Client: The target is a response regulatory domain-containing protein from Marinobacter, possibly just one domain of it: MTSDNRPPVILIAEDDPDDQLMLQDAFEETCEHCQLRFVSDGVELMALLLGEESAGPLPDLLLLDLNMPLKDGRQSLVEIRSEPSLQQLPTVILTTSRNDEDRAFCLAQGANDYLVKPSSYTELIDIVKALETWWESP

The starting design is a 66-residue minibinder: MSALERERAFLRGINLALRREAERIIANSGGLSGKEREEYLRAFNEIYSKQRAIRERIREIERLLQ

Computed backbone of the complex, before any changes:
Amino acid sequence: MTSDNRPPVILIAEDDPDDQLMLQDAFEETCEHCQLRFVSDGVELMALLLGEESAGPLPDLLLLDLNMPLKDGRQSLVEIRSEPSLQQLPTVILTTSRNDEDRAFCLAQGANDYLVKPSSYTELIDIVKALETWWESP
Amino acid sequence: MSALERERAFLRGINLALRREAERIIANSGGLSGKEREEYLRAFNEIYSKQRAIRERIREIERLLQ
């Protein structure tokens, strides 16, 4: 491909509907053409990423919250990095946890970055804008 | 119902009202100009910050009720 004009696909694993709404709006403010897909737990996440009928291209970025029901983000991260087909998936943690053990664990498991959910919406917009490096052509 | 359980229920109600307000603001955000957009961002900052604080308090209540 000499040029890639397809919309970026951002997969967001987040169970809180308020955080989903705010992320949706923050991406609309910063990326006119981003296609967002939400999953609400780690089981749904892995089914989407590994499902036999989801043979399409991987998302351009996974935003992964650690605190989700059924299968949490820590377990999901381990599984993602153990799968050969998913090892190249850019995965950024976005979570409320400021726990140093969580951060060290996620980075050791191969998360591409670890970001703490900010206290203001303006900061959330700044975070989302900074994430553009994962799908923008240099 | 304990005092903590009543507080959690109250906070969930406030959070729902804030979500509905955010949804209304989003529905009316098409075509906003500079001054209107500044008011939009200010409103969203207030909603976001309140929702963050409410969720943090609810998590604390849930830990206390364990």
């Amino acid at each position: 491909m000499t040029s890639d004009n397809r919309p970026p696909v951002i997969l967001i694993a987040e169970d809180d509907p308020d955080d989903q709404l705010m992320l949706q709006d923050a991406f609309e403010e910063t990326c006119e053409h981003c296609q967002l897909r939400f999953v609400s737990d780690g089981v749904e996440l892995m089914a989407l990423l590994l499902g036999e009928e989801s043979a399409g291209p991987l998302p351009d970025l996974l935003l992964l919250d650690l605190n989700m029901p059924l299968k949490d983000g820590r377990q999901s991260l381990v599984e993602i990095r153990s799968e050969p087909s998913l090892q190249q998936l850019p995965t950024v943690i976005l979570t409320t946890s400021r726990n140093d053990e969580d951060r060290a664990f996620c980075l050791a498991q191969g998360a591409n970055d670890y970001l703490v959910k900010p206290s203001s919406y303006t900061e959330l917009i700044d975070i989302v804008k900074a994430l553009e490096t994962w799908w923008e052509s240099p | 119902m304990s005092a903590l359980e009543r507080e959690r229920a109250f906070l969930r109600g406030i959070n729902l009202a804030l979500r509905r307000e955010a949804e209304r603001i989003i529905a009316n955000s098409g075509g906003l100009s500079g001054k209107e957009r500044e008011e939009y961002l200010r409103a969203f900052n207030e909603i976001y910050s309140k929702q963050r604080a409410i969720r943090e308090r609810i998590r604390e209540i849930e830990r206390l009720l364990q």

Where does it sit?

Consultant: Its two helices cover the target's acidic cluster D16, D18 and D19, the nonpolar P17, L21, M22 and Y121, nearby D25 and E29, and the loop around P118. Structures and outcomes alike are computed rather than measured, with each effect drawn from comparing predicted interfaces. Every mutant is judged against the working design, the best so far.

Client: Take Y48→N. The binder's Y48, in helix 2, lies against target M22 and P118 through Y121, and hydrogen-bonds to the P118 backbone.

Consultant: This is predicted to weaken binding greatly. The mutant cannot be placed reliably on the target, probably because asparagine lacks the ring's surface and reach.

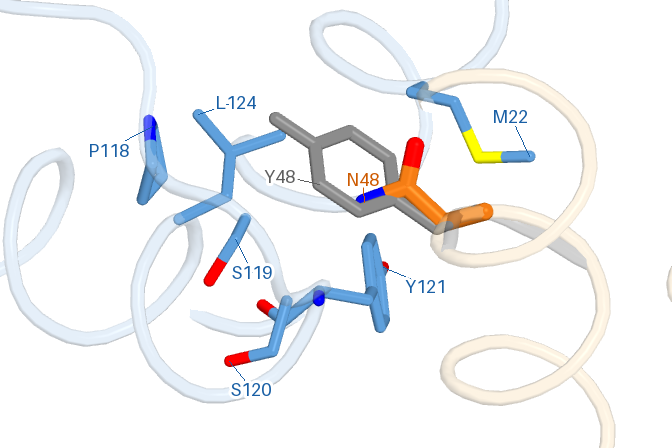
Y48→N overlaid on the earlier pose near target M22 and P118 through Y121, with the old side chain gray, the new one orange and target residues blue. Only one of the repeated predictions is pictured each time, with dashes for its possible hydrogen bonds; the description keeps to bonds found in a majority of the models.

Client: What about F44→M? The binder's F44, one turn away, touches target M22, D25 and Y121.

Consultant: The substitution is computed to be highly favorable and enters the working design. Methionine keeps target M22 and Y121 but leaves D25. Binder L41 gains contact with target T122, while binder S49 loses its hydrogen bond to the target's S119 backbone. A flexible chain may fit here better than a rigid ring.

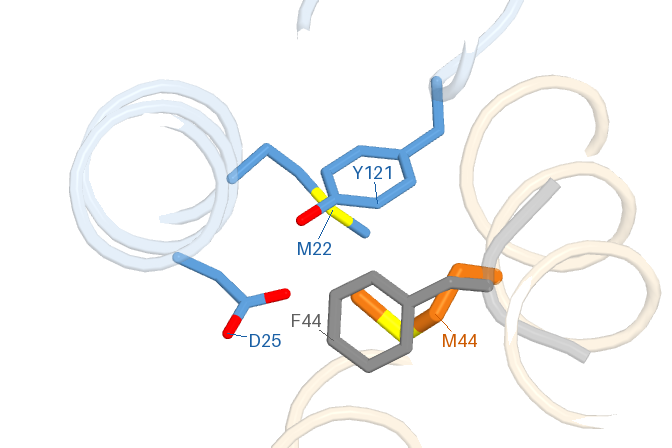
F44→M with target M22, D25 and Y121.

Client: And R19→N? In helix 1, the binder's R19 rests on target P17 and forms a salt bridge with D18.

Consultant: That is predicted to be harmful. Asparagine only grazes target P17, D18 and L21, so it seems too small to cover this patch.

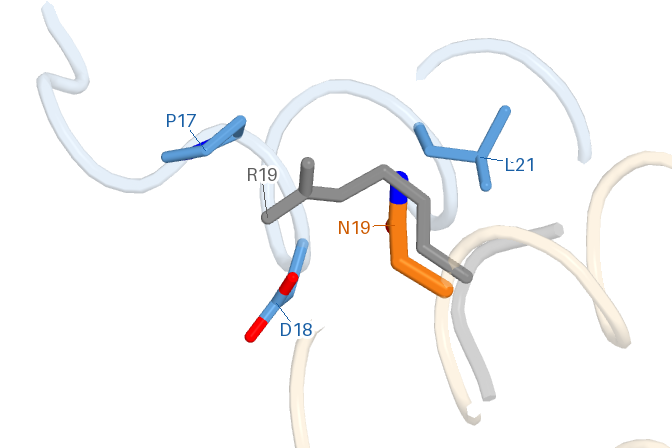
R19→N with target P17, D18 and L21.

Client: How does R37→E fare? The binder's R37, in helix 2, has a salt bridge to target E29.

Consultant: It is computed to be unfavorable. Glutamate puts a negative charge beside target E29, and repulsion is the likely cost. Target T122 also trades its contact with binder L41 for a hydrogen bond with binder N45.

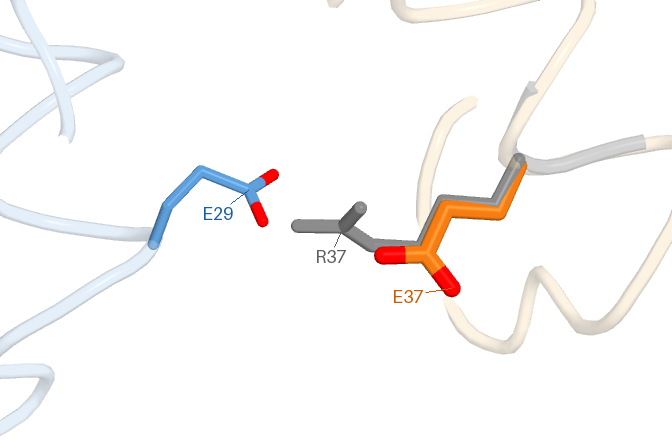
R37→E with target E29.

Client: What of N28→K? The binder's N28, in helix 1, has no lasting contact with the target.

Consultant: It is predicted to be harmless, without benefit. Lysine finds no steady partner either, presumably because the position lies outside the interface. The working design keeps asparagine.

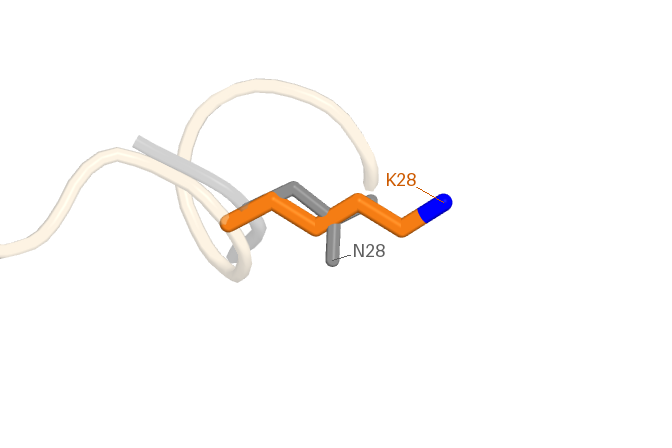
N28→K, with no target residue near enough to draw.

Client: Consider N45→D. The binder's N45, in helix 2, hydrogen-bonds to the backbone of target Y121 and T122.

Consultant: Predicted binding is essentially unchanged, so N45 stays. Aspartate keeps those bonds and adds one to target T122, which loses contact with binder L41. Its similar size and ability to accept hydrogen bonds probably let it stand in.

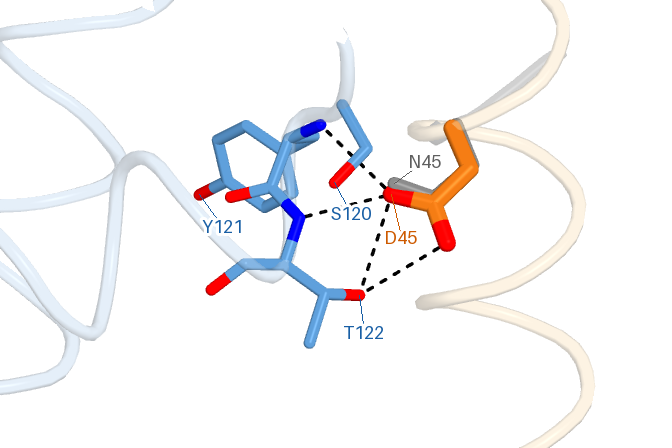
N45→D with target S120, Y121 and T122.

Client: And Q51→R? The binder's Q51, in helix 2, leans on target D18 and hydrogen-bonds to it.

Consultant: This mutant is predicted to be severely damaging. Arginine does form a salt bridge with target D18 and touches M22, but binder I47 and L41 lose their contacts with target M22 and T122, respectively. Binder R52 comes near the like-charged target R98. These disturbances may outweigh the gains, which include hydrogen bonds from binder N45 to target T122 and binder R52 to the target's K117 backbone.

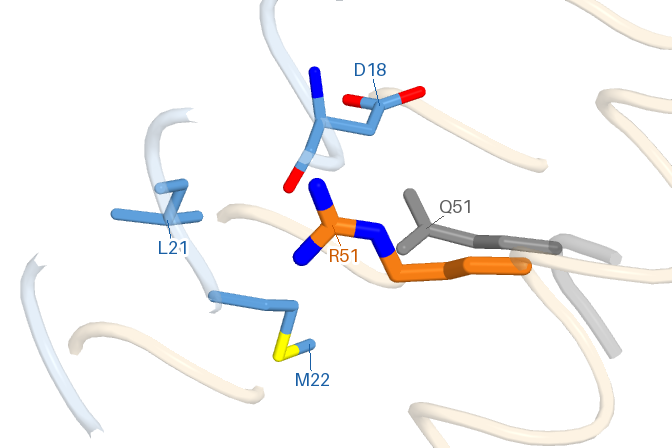
Q51→R with target D18, L21 and M22.

Client: What happens with N45→H, where the binder's asparagine meets the backbone of target Y121 and T122?

Consultant: It is computed to be very unfavorable. No dependable binding arrangement emerges, and I suspect the ring is too bulky so close to the target's backbone.

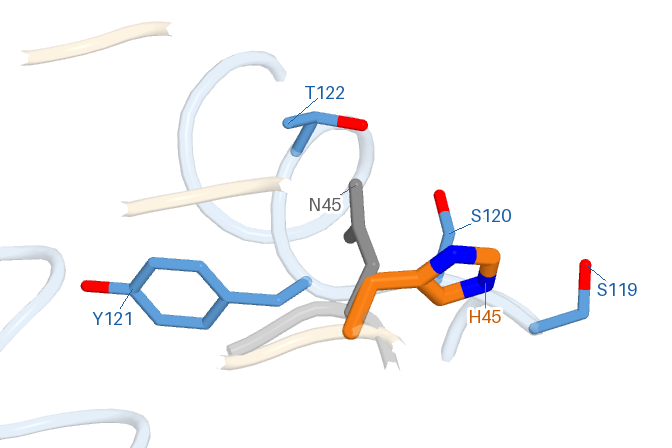
N45→H overlaid on the earlier pose near target S119 through T122.

Client: How about R55→K? The binder's R55, in helix 2, lies against target D16 and forms salt bridges with D16, D18 and D19.

Consultant: It is predicted to strengthen binding, and K55 joins M44 in the working design. Lysine contacts and pairs with target D16 and D18, giving up D19, while binder I47 loses target M22. The contacts alone don't explain the gain, though the smaller charged tip may fit more easily.

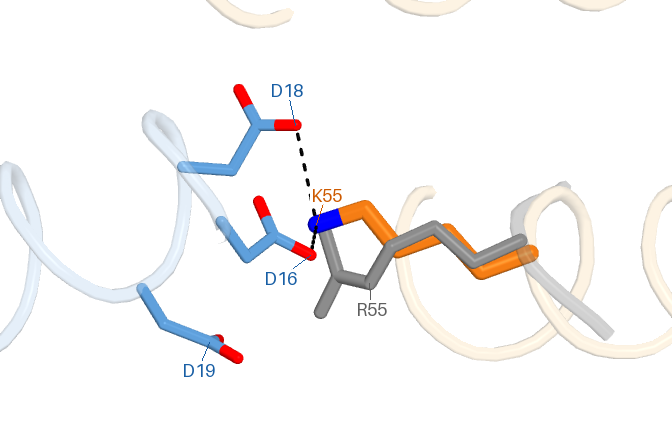
R55→K with target D16, D18 and D19.

Client: With K55 in place, what does N45→D do? The binder's N45 still bonds to the backbone of target Y121 and T122.

Consultant: Again it is predicted to be tolerated, with no advantage, and is not kept. The backbone bonds survive, and target T122 gains a hydrogen bond from aspartate while losing binder L41, apparently an even exchange.

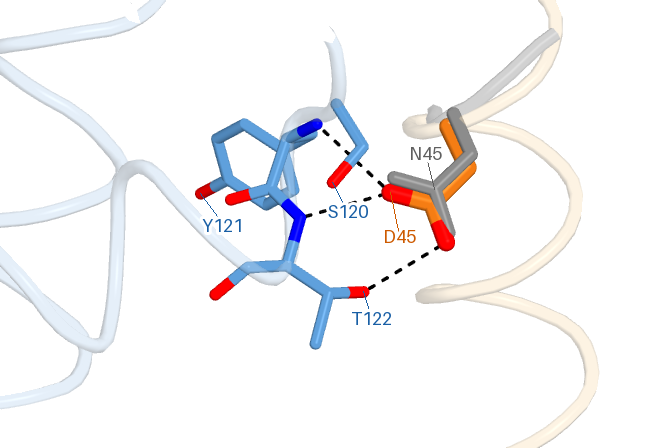
N45→D beside target S120, Y121 and T122.

Client: And N45→Y, replacing that same partner of the target's backbone?

Consultant: Binding is predicted to weaken sharply. As with histidine, the binder has no trustworthy placement, which suggests that this spot has room only for a small side chain.

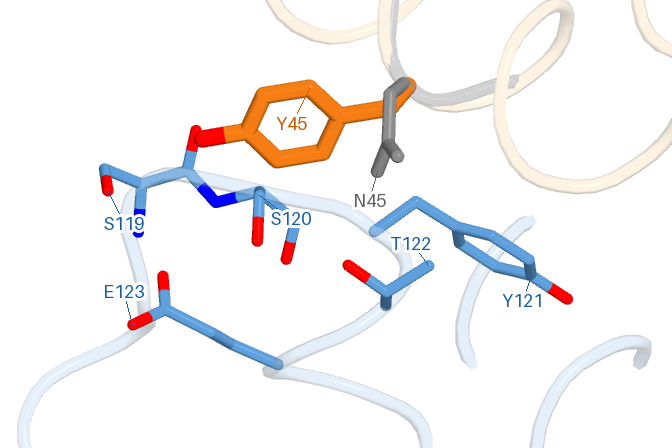
N45→Y overlaid on the earlier pose near target S119 through E123.

Client: Take R19→Y. The binder's arginine touches target P17 and pairs with D18.

Consultant: This is computed to be neutral, so R19 remains. Tyrosine gives up the salt bridge but spreads over target P17, D18 and L21, and binder I47 regains target M22. Set beside the asparagine mutant, this suggests that enough surface contact can replace the charge.

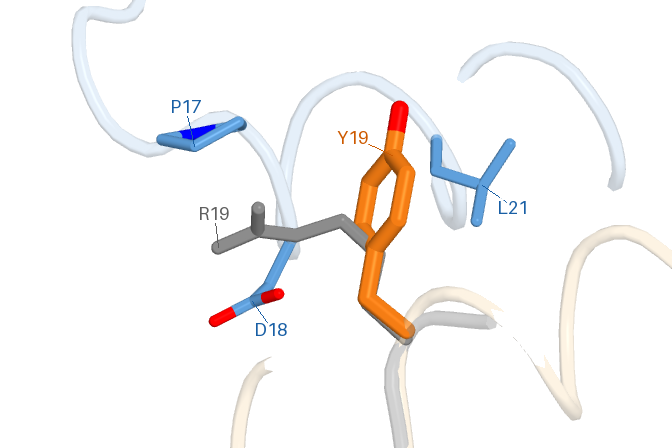
R19→Y with target P17, D18 and L21.

Client: What about R37→K, at the binder's salt bridge to target E29?

Consultant: The swap is predicted to be harmless but no better, and is not adopted. Lysine keeps the bridge, which plausibly leaves this region much as it was.

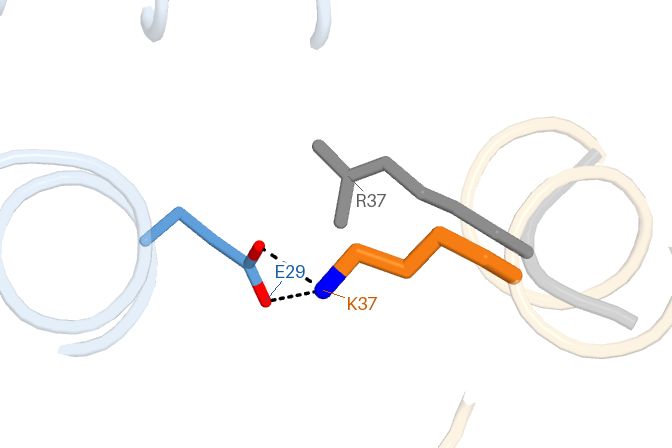
R37→K with target E29.

Client: How does K55→Y fare? The binder's lysine sits against target D16 and D18, with a salt bridge to each.

Consultant: It is predicted to be very harmful. Tyrosine touches target T96 instead, and binder N15 loses its hydrogen bond to target D18. Binder I47 regains target M22, and target T122 exchanges binder L41 for a hydrogen bond with binder N45. Letting go of the acidic cluster is probably the main cost.

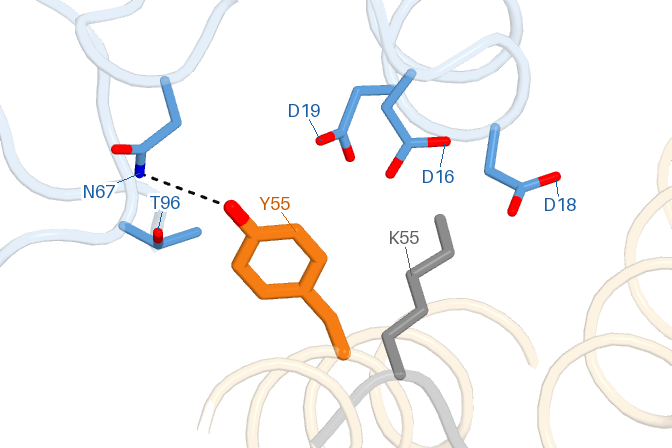
K55→Y with target D16, D18, D19 and T96.

Client: And R37→I, replacing the binder arginine that pairs with target E29?

Consultant: It is predicted to be tolerated, with no real change, and R37 stays. Isoleucine makes no persistent target contact. The bridge therefore looks dispensable, and glutamate's penalty more likely comes from repulsion.

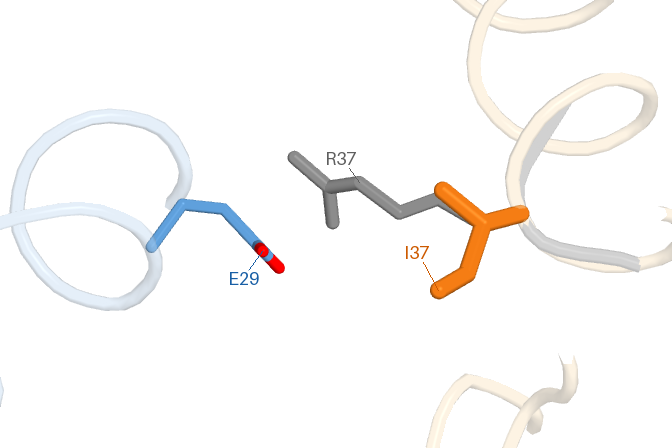
R37→I with target E29.

Client: What of A22→I? The binder's A22, in helix 1, only brushes target L21 and M22.

Consultant: That is computed to be unfavorable. Isoleucine presses against both, but binder E23 loses its contact with target L21. The branched side chain may crowd its neighbors.

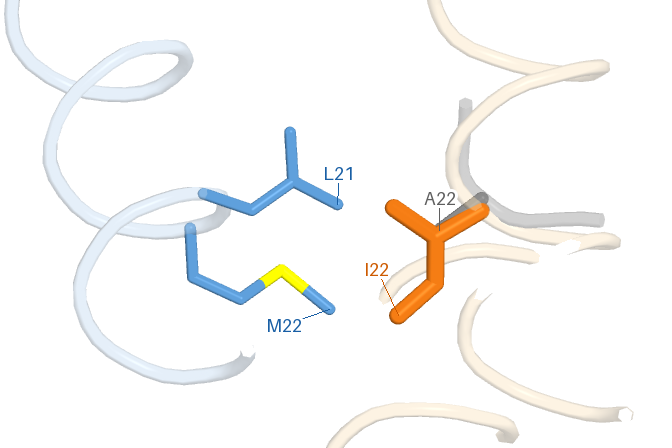
Binder A22→I with target L21 and M22.

Client: Which design comes out best?

Consultant: The one carrying F44→M + R55→K, predicted to bind much more strongly than the start, with a confidently modelled interface: MSALERERAFLRGINLALRREAERIIANSGGLSGKEREEYLRAMNEIYSKQRAIKERIREIERLLQ

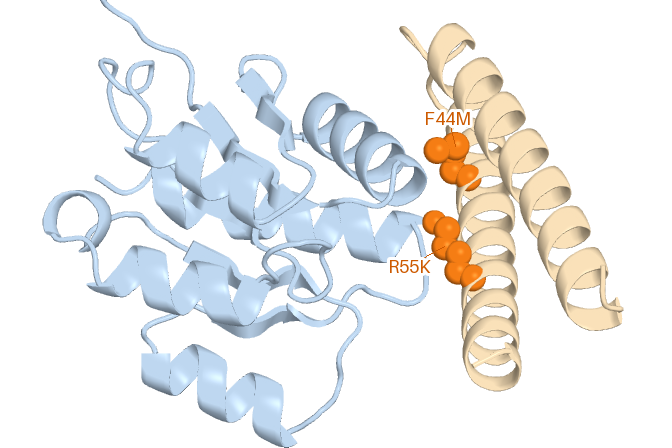
The final complex, with the target pale blue, the binder pale orange and the side chains from F44→M + R55→K as orange spheres.

Client: So what does this target want from a binder?

Consultant: The predictions favor a core on helix 2, with flexible, nonpolar M44 and aromatic Y48 against target M22 and Y121, and a small hydrogen-bond acceptor, asparagine or aspartate, at binder position 45. At the target's acidic cluster, they favor a positive residue at binder position 55, lysine over arginine, and neutral glutamine at 51. Binder position 19 appears to need a large side chain, arginine or tyrosine, while 37 accepts positive or nonpolar residues. In the binder, the predictions argue against rings at 45, shrinking 19 or 48 to asparagine, negative charge at 37, arginine at 51, tyrosine at 55 and isoleucine at 22.